# Reading the interface of a minibinder against a FERM domain-containing protein

The starting design is a helical minibinder of 64 residues. It rests mainly through its fourth helix on the target, a FERM domain-containing protein from unclassified Candidatus Bathyarchaeota. All structures and binding effects here are computed predictions, not experimental findings.

Target sequence, possibly a single domain: MSKIKIAVPTRGDKGLEDYVSNVFGRSEKFTIIEVADGSVVNVDVVKNPAASYKHGTGPIVVKMLTDMGVTAVAAREFGLGVSILLEQNKIKKFKVEAESQVKEIVNKILEELGA

Starting binder: SRILEEFKRLYRELKKDPYDRRRINRLARVGRRLNGPETINELIKDPDNFRRFADLVFELMTWQ

Binder residues F53, L56, V57 and L60 gather around target P59, while binder E59 forms a salt bridge with target K63. The third helix meets the target loop at H55, the second reaches target G81, and the first touches target I84. Each design is made from, and compared with, the best one so far, called the template.

## 1. L34K

In the second helix, binder L34 forms a backbone-to-backbone hydrogen bond with target G81. What does lysine do here?

Prediction: The modelled interface deteriorates sharply, and the binder cannot be placed reliably. Lysine could make the same backbone bond, so the cause probably lies in exchanging a nonpolar side chain for a charged one.

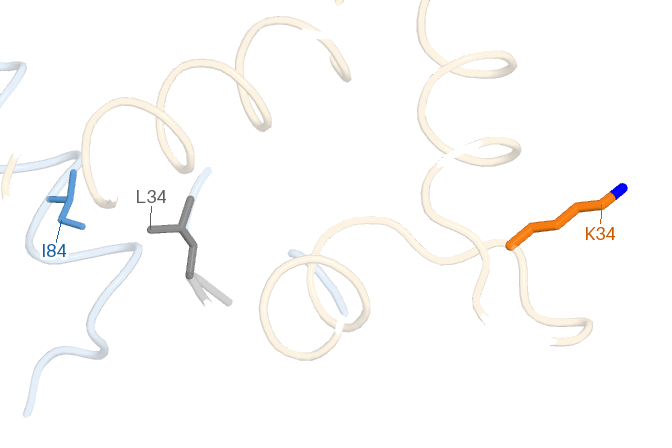
L34K overlaid on the template's pose near target I84, with the old side chain gray, the new one orange and the target residue blue. Throughout, dashed lines are the polar contacts of just the one model drawn; the text follows the consensus of the predictions, so the two can differ.

## 2. L43H

Binder L43, in the third helix, only grazes target G56. How does histidine fare in its place?

Prediction: Predicted binding is far weaker, with no dependable pose. So light a contact does not explain the loss, although leucine may help hold the binder's helices together.

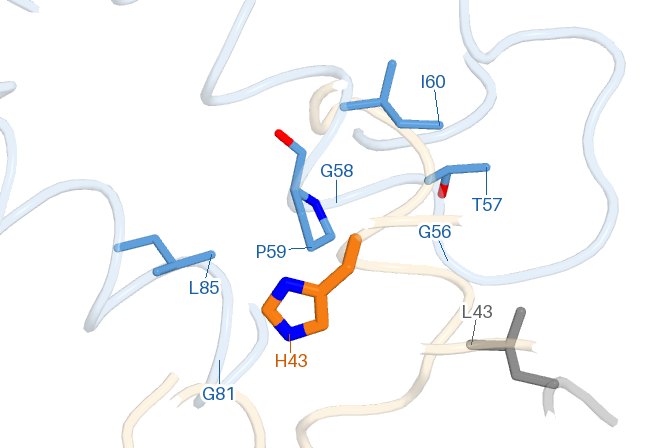
L43H overlaid on the template's pose, with target residues including G56, P59 and I60.

## 3. L56W/W63L

Binder L56, in the fourth helix, lies against target P59, I60 and K63, while W63 in the binder's tail brushes target Q88 and N89. What follows when they trade side chains?

Prediction: The pair is predicted to be highly deleterious. No clear binding position emerges. Tryptophan may crowd the site at 56, but the two effects cannot be separated.

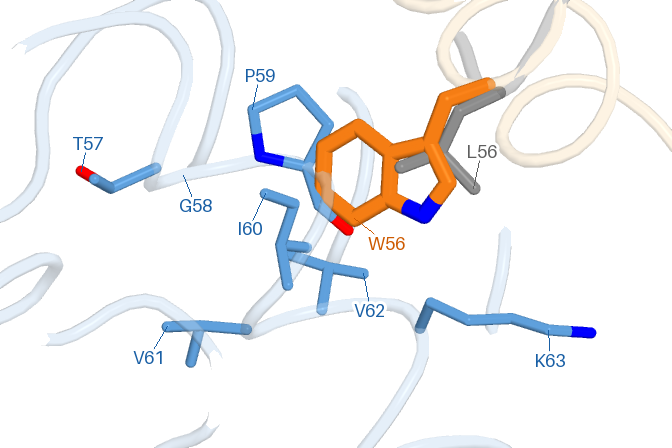
L56W overlaid on the template's pose beside target T57 through K63.

## 4. L56M

What if only binder L56 changes, offering flexible methionine to target P59, I60 and K63?

Prediction: This design is expected to be a weaker binder, and its placement is uncertain. Methionine is also nonpolar and similar in size, which suggests that leucine's branched shape matters.

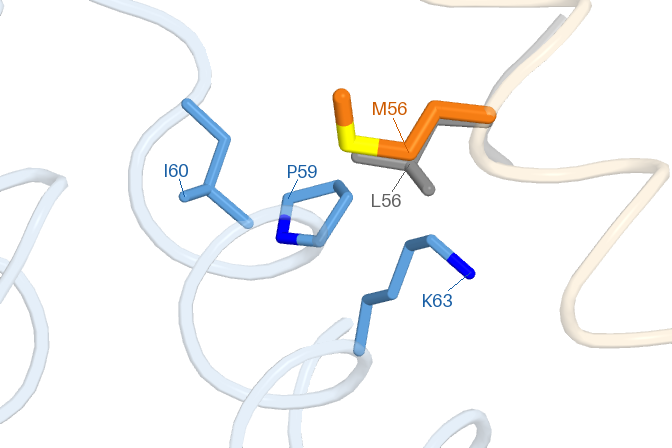
L56M with target P59, I60 and K63.

## 5. L56F/V57I

Binder L56 and V57 both rest on target P59, with L56 also reaching I60 and K63. What comes of enlarging both?

Prediction: These replacements are predicted to diminish binding greatly, leaving no trustworthy pose. The fit around the proline may be too close for extra bulk, though either change could be responsible.

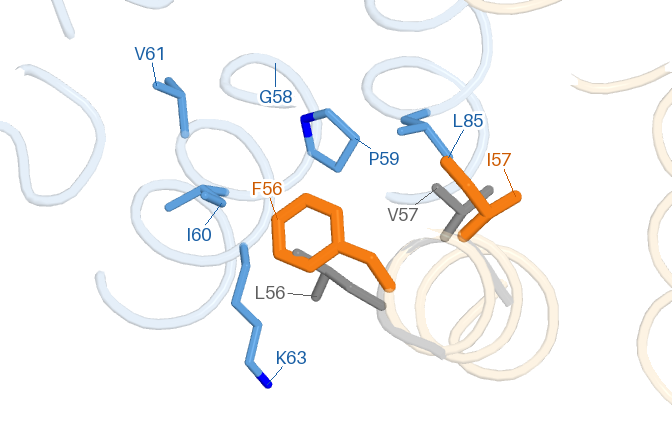
L56F/V57I overlaid on the template's pose, with target residues including P59, I60 and K63.

## 6. E42S/L60Y

Binder E42, in the third helix, touches target H55. Binder L60, in the fourth, sits among target P59, V62, K63 and L85, its backbone hydrogen-bonded to N89. How do serine and tyrosine compare?

Prediction: Predicted binding is much weaker, and the binder finds no convincing position. A large, polar-tipped ring may not fit the leucine's site, although E42S could contribute.

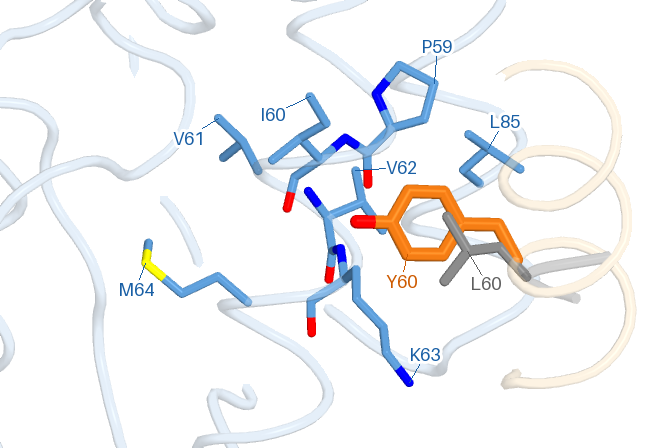
L60Y overlaid on the template's pose, with target residues including P59, V62, K63 and L85.

## 7. L4V/T39D

Binder L4, in the first helix, contacts target I84, and binder T39, in the third, leans on target H55. What happens with a smaller residue at 4 and an acid at 39?

Prediction: The modelled interface improves greatly, and this design becomes the template. D39 keeps the contact with target H55 and adds hydrogen bonds to it and to the G56 backbone. V4 only skims target I84 and Q88, while binder M61 now meets target L85. A carboxylate anchoring the loop is a plausible cause, but neither replacement is tested alone.

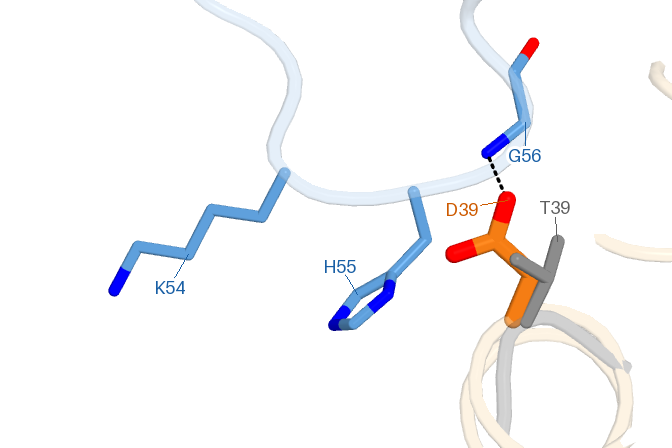
T39D with target K54, H55 and G56.

## 8. F53R/E59Q

In the fourth helix, binder F53 covers target G56 and P59, and binder E59 pairs with target K63. What is the effect of arginine and glutamine here?

Prediction: The design is expected to be a far weaker binder, with no reliable pose. It gives up both an aromatic surface and the charge needed for the salt bridge, and either loss may matter.

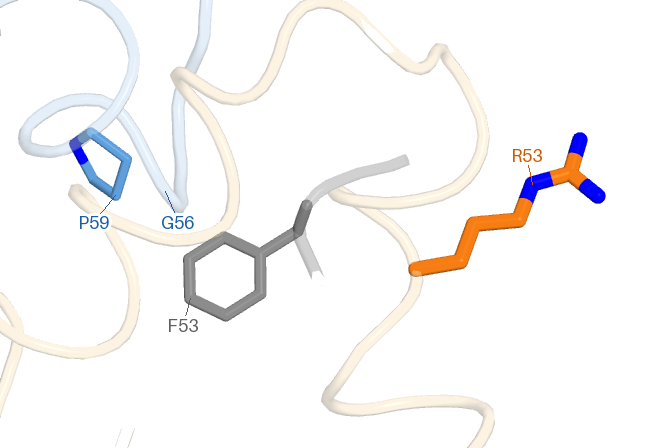
F53R overlaid on the template's pose near target G56 and P59.

## 9. W63S

In the template, binder W63 lies against target N89. How does a small, polar serine serve in this tail position?

Prediction: The replacement is predicted to be beneficial and is carried forward. S63 hydrogen-bonds to target N89, while binder M61 loses its contact with target L85. The asparagine's amide probably favors a hydrogen-bonding partner over a bulky ring.

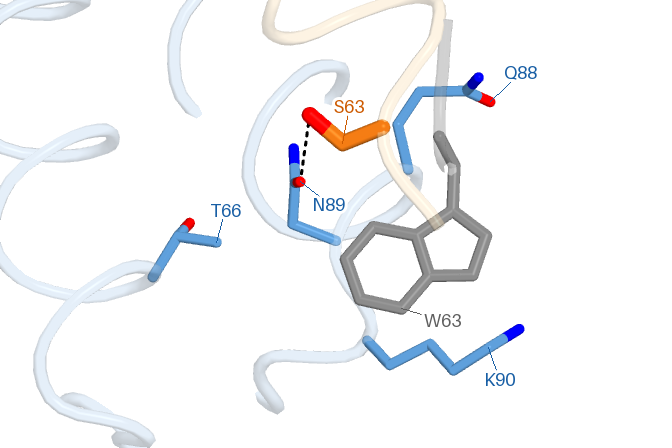
W63S with target T66, Q88, N89 and K90.

## 10. E42H

Binder E42 sits against target H55. Does histidine change anything?

Prediction: The replacement is predicted to be neutral, so the template stays. H42 still touches target H55, though binder L43 loses its contact with that residue. The negative charge at 42 seems dispensable.

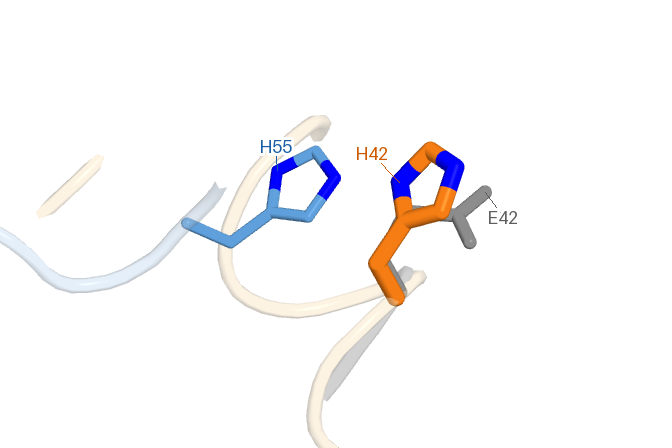
E42H with target H55.

## 11. L60W

Binder L60 nestles among target P59, V62, K63 and L85. What does tryptophan's broader surface do there?

Prediction: The modelled interface deteriorates severely, and no pose can be trusted. As with the design containing L60Y, the likely problem is a ring too large for the space.

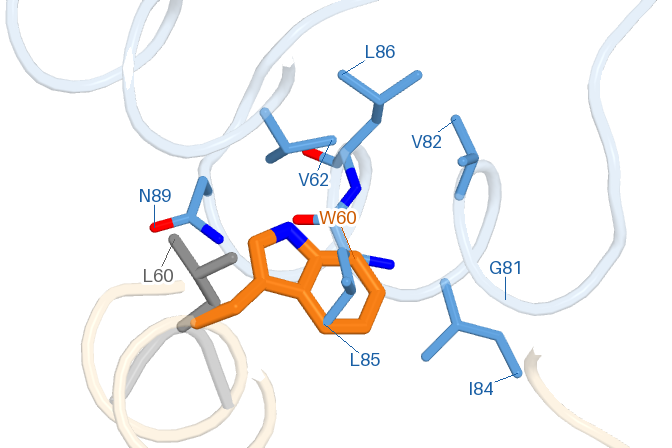
L60W overlaid on the template's pose, with target residues including V62, L85 and N89.

## 12. E38S

Binder E38, in the third helix, makes only glancing contact with target H55. What results from shortening it to serine?

Prediction: Predicted binding is essentially unchanged, and the template keeps E38. S38 has no lasting contact with the target, suggesting that this position contributes little.

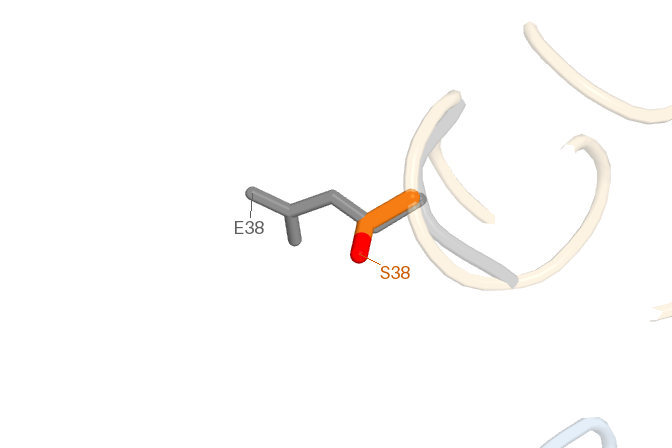
E38S, with no target residue near enough to be drawn.

## 13. N35F

Binder N35, in the second helix, scarcely reaches target P59. How does phenylalanine behave here?

Prediction: N35F is predicted to boost binding and joins the template. The ring settles against target P59, G81 and L85. Binder L34 also gains contact with target L80, and the backbone of binder S63 hydrogen-bonds to target Q88. Phenylalanine probably covers a nonpolar patch that asparagine leaves open.

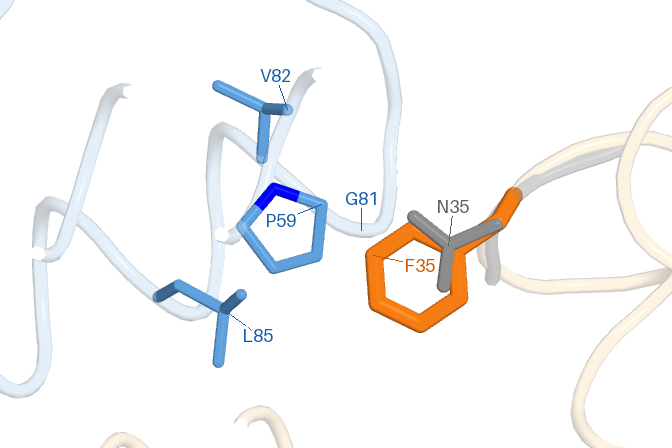
N35F with target P59, G81, V82 and L85.

## 14. D39H/L60M

Binder D39 hydrogen-bonds to target H55 and G56, while binder L60 contacts target P59, V62, K63 and L85. What do histidine and methionine make of these sites?

Prediction: Predicted binding is weaker. H39 still touches target H55 and bonds to the G56 backbone, but loses the hydrogen bond to H55. M60 gains target T66 while leaving P59, and binder L43 parts from target H55. Looser anchoring at either site could explain the decline.

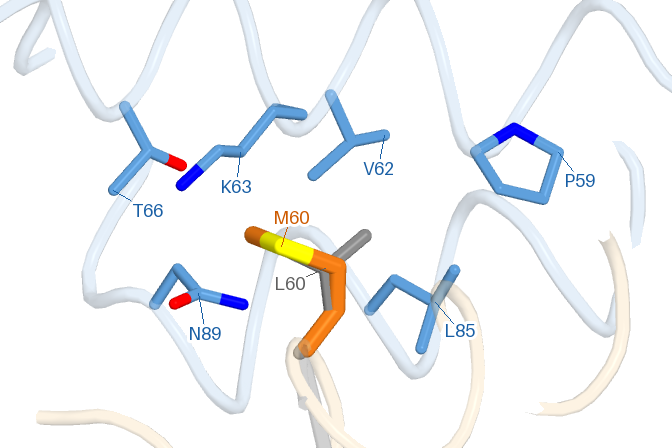
L60M with target P59, V62, K63, T66, L85 and N89.

## 15. L56W/V57F

Binder L56 still meets target P59, I60 and K63, with binder V57 also on P59. How does the present template respond to two aromatic replacements?

Prediction: The pair is predicted to be strongly deleterious, and the binder's position becomes unclear. Crowding around target P59 is again a reasonable inference, without singling out either residue.

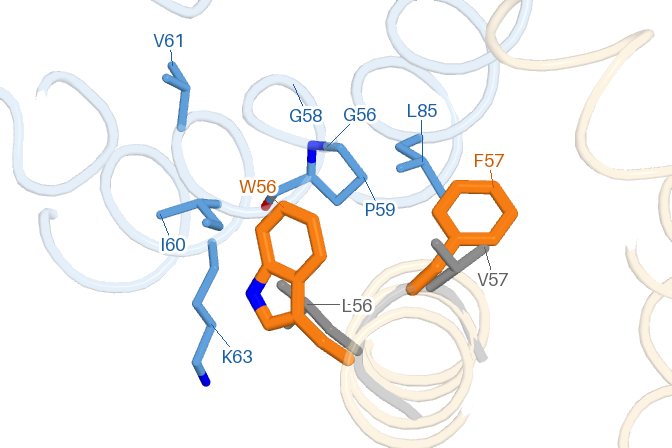
L56W/V57F overlaid on the template's pose, with target residues including P59, I60, K63 and L85.

## 16. E42Q

Binder E42 contacts target H55. What happens with glutamine, similar in shape but uncharged?

Prediction: The design is expected to bind about as well as the template, which is retained. Q42 keeps the contact, again suggesting that it does not depend on charge.

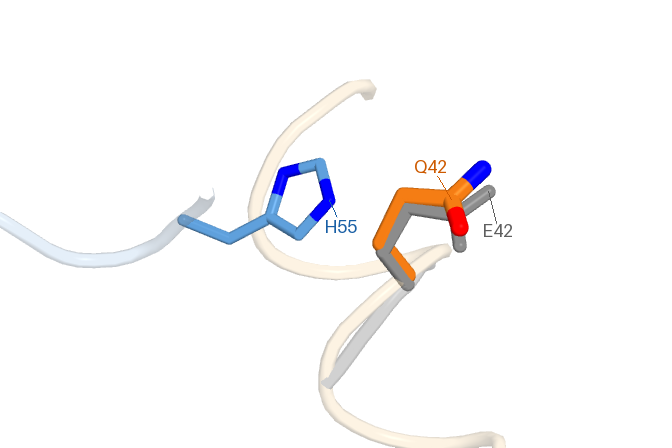
E42Q with target H55.

## What the target wants from a binder

The best overall is design 13, which carries L4V/N35F/T39D/W63S. Its predicted binding is far stronger than that of the starting design, and its interface is modelled with confidence.

Final binder: SRIVEEFKRLYRELKKDPYDRRRINRLARVGRRLFGPEDINELIKDPDNFRRFADLVFELMTSQ

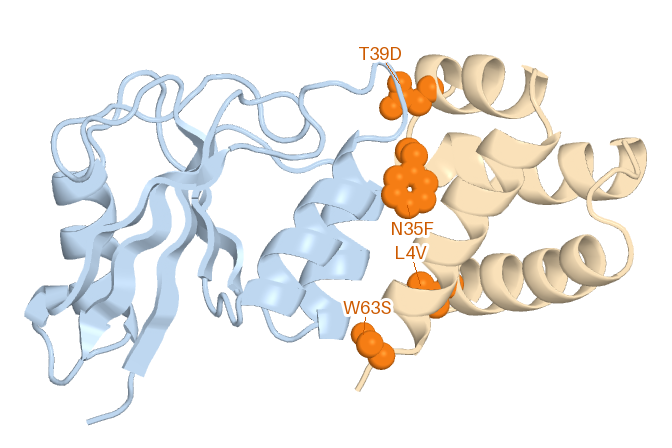
The final complex, with the target pale blue, the binder pale orange and side chains that differ from the start as orange spheres.

The predictions favor a close-fitting nonpolar cluster around target P59: binder F53, L56, V57 and L60, extended by phenylalanine at 35 toward target G81 and L85. Around this cluster they favor short polar partners, with serine at 63 for target N89 and aspartate at 39, tested only alongside L4V, for target H55 and G56. The best design also keeps the salt bridge from binder E59 to target K63, whose contribution is not isolated.

Binder positions 38 and 42 tolerate the single replacements tried. The predictions argue against lysine at 34, histidine at 43, F53R/E59Q, and aromatic bulk at 56 or 60. At 56, even methionine is expected to bind less well than leucine.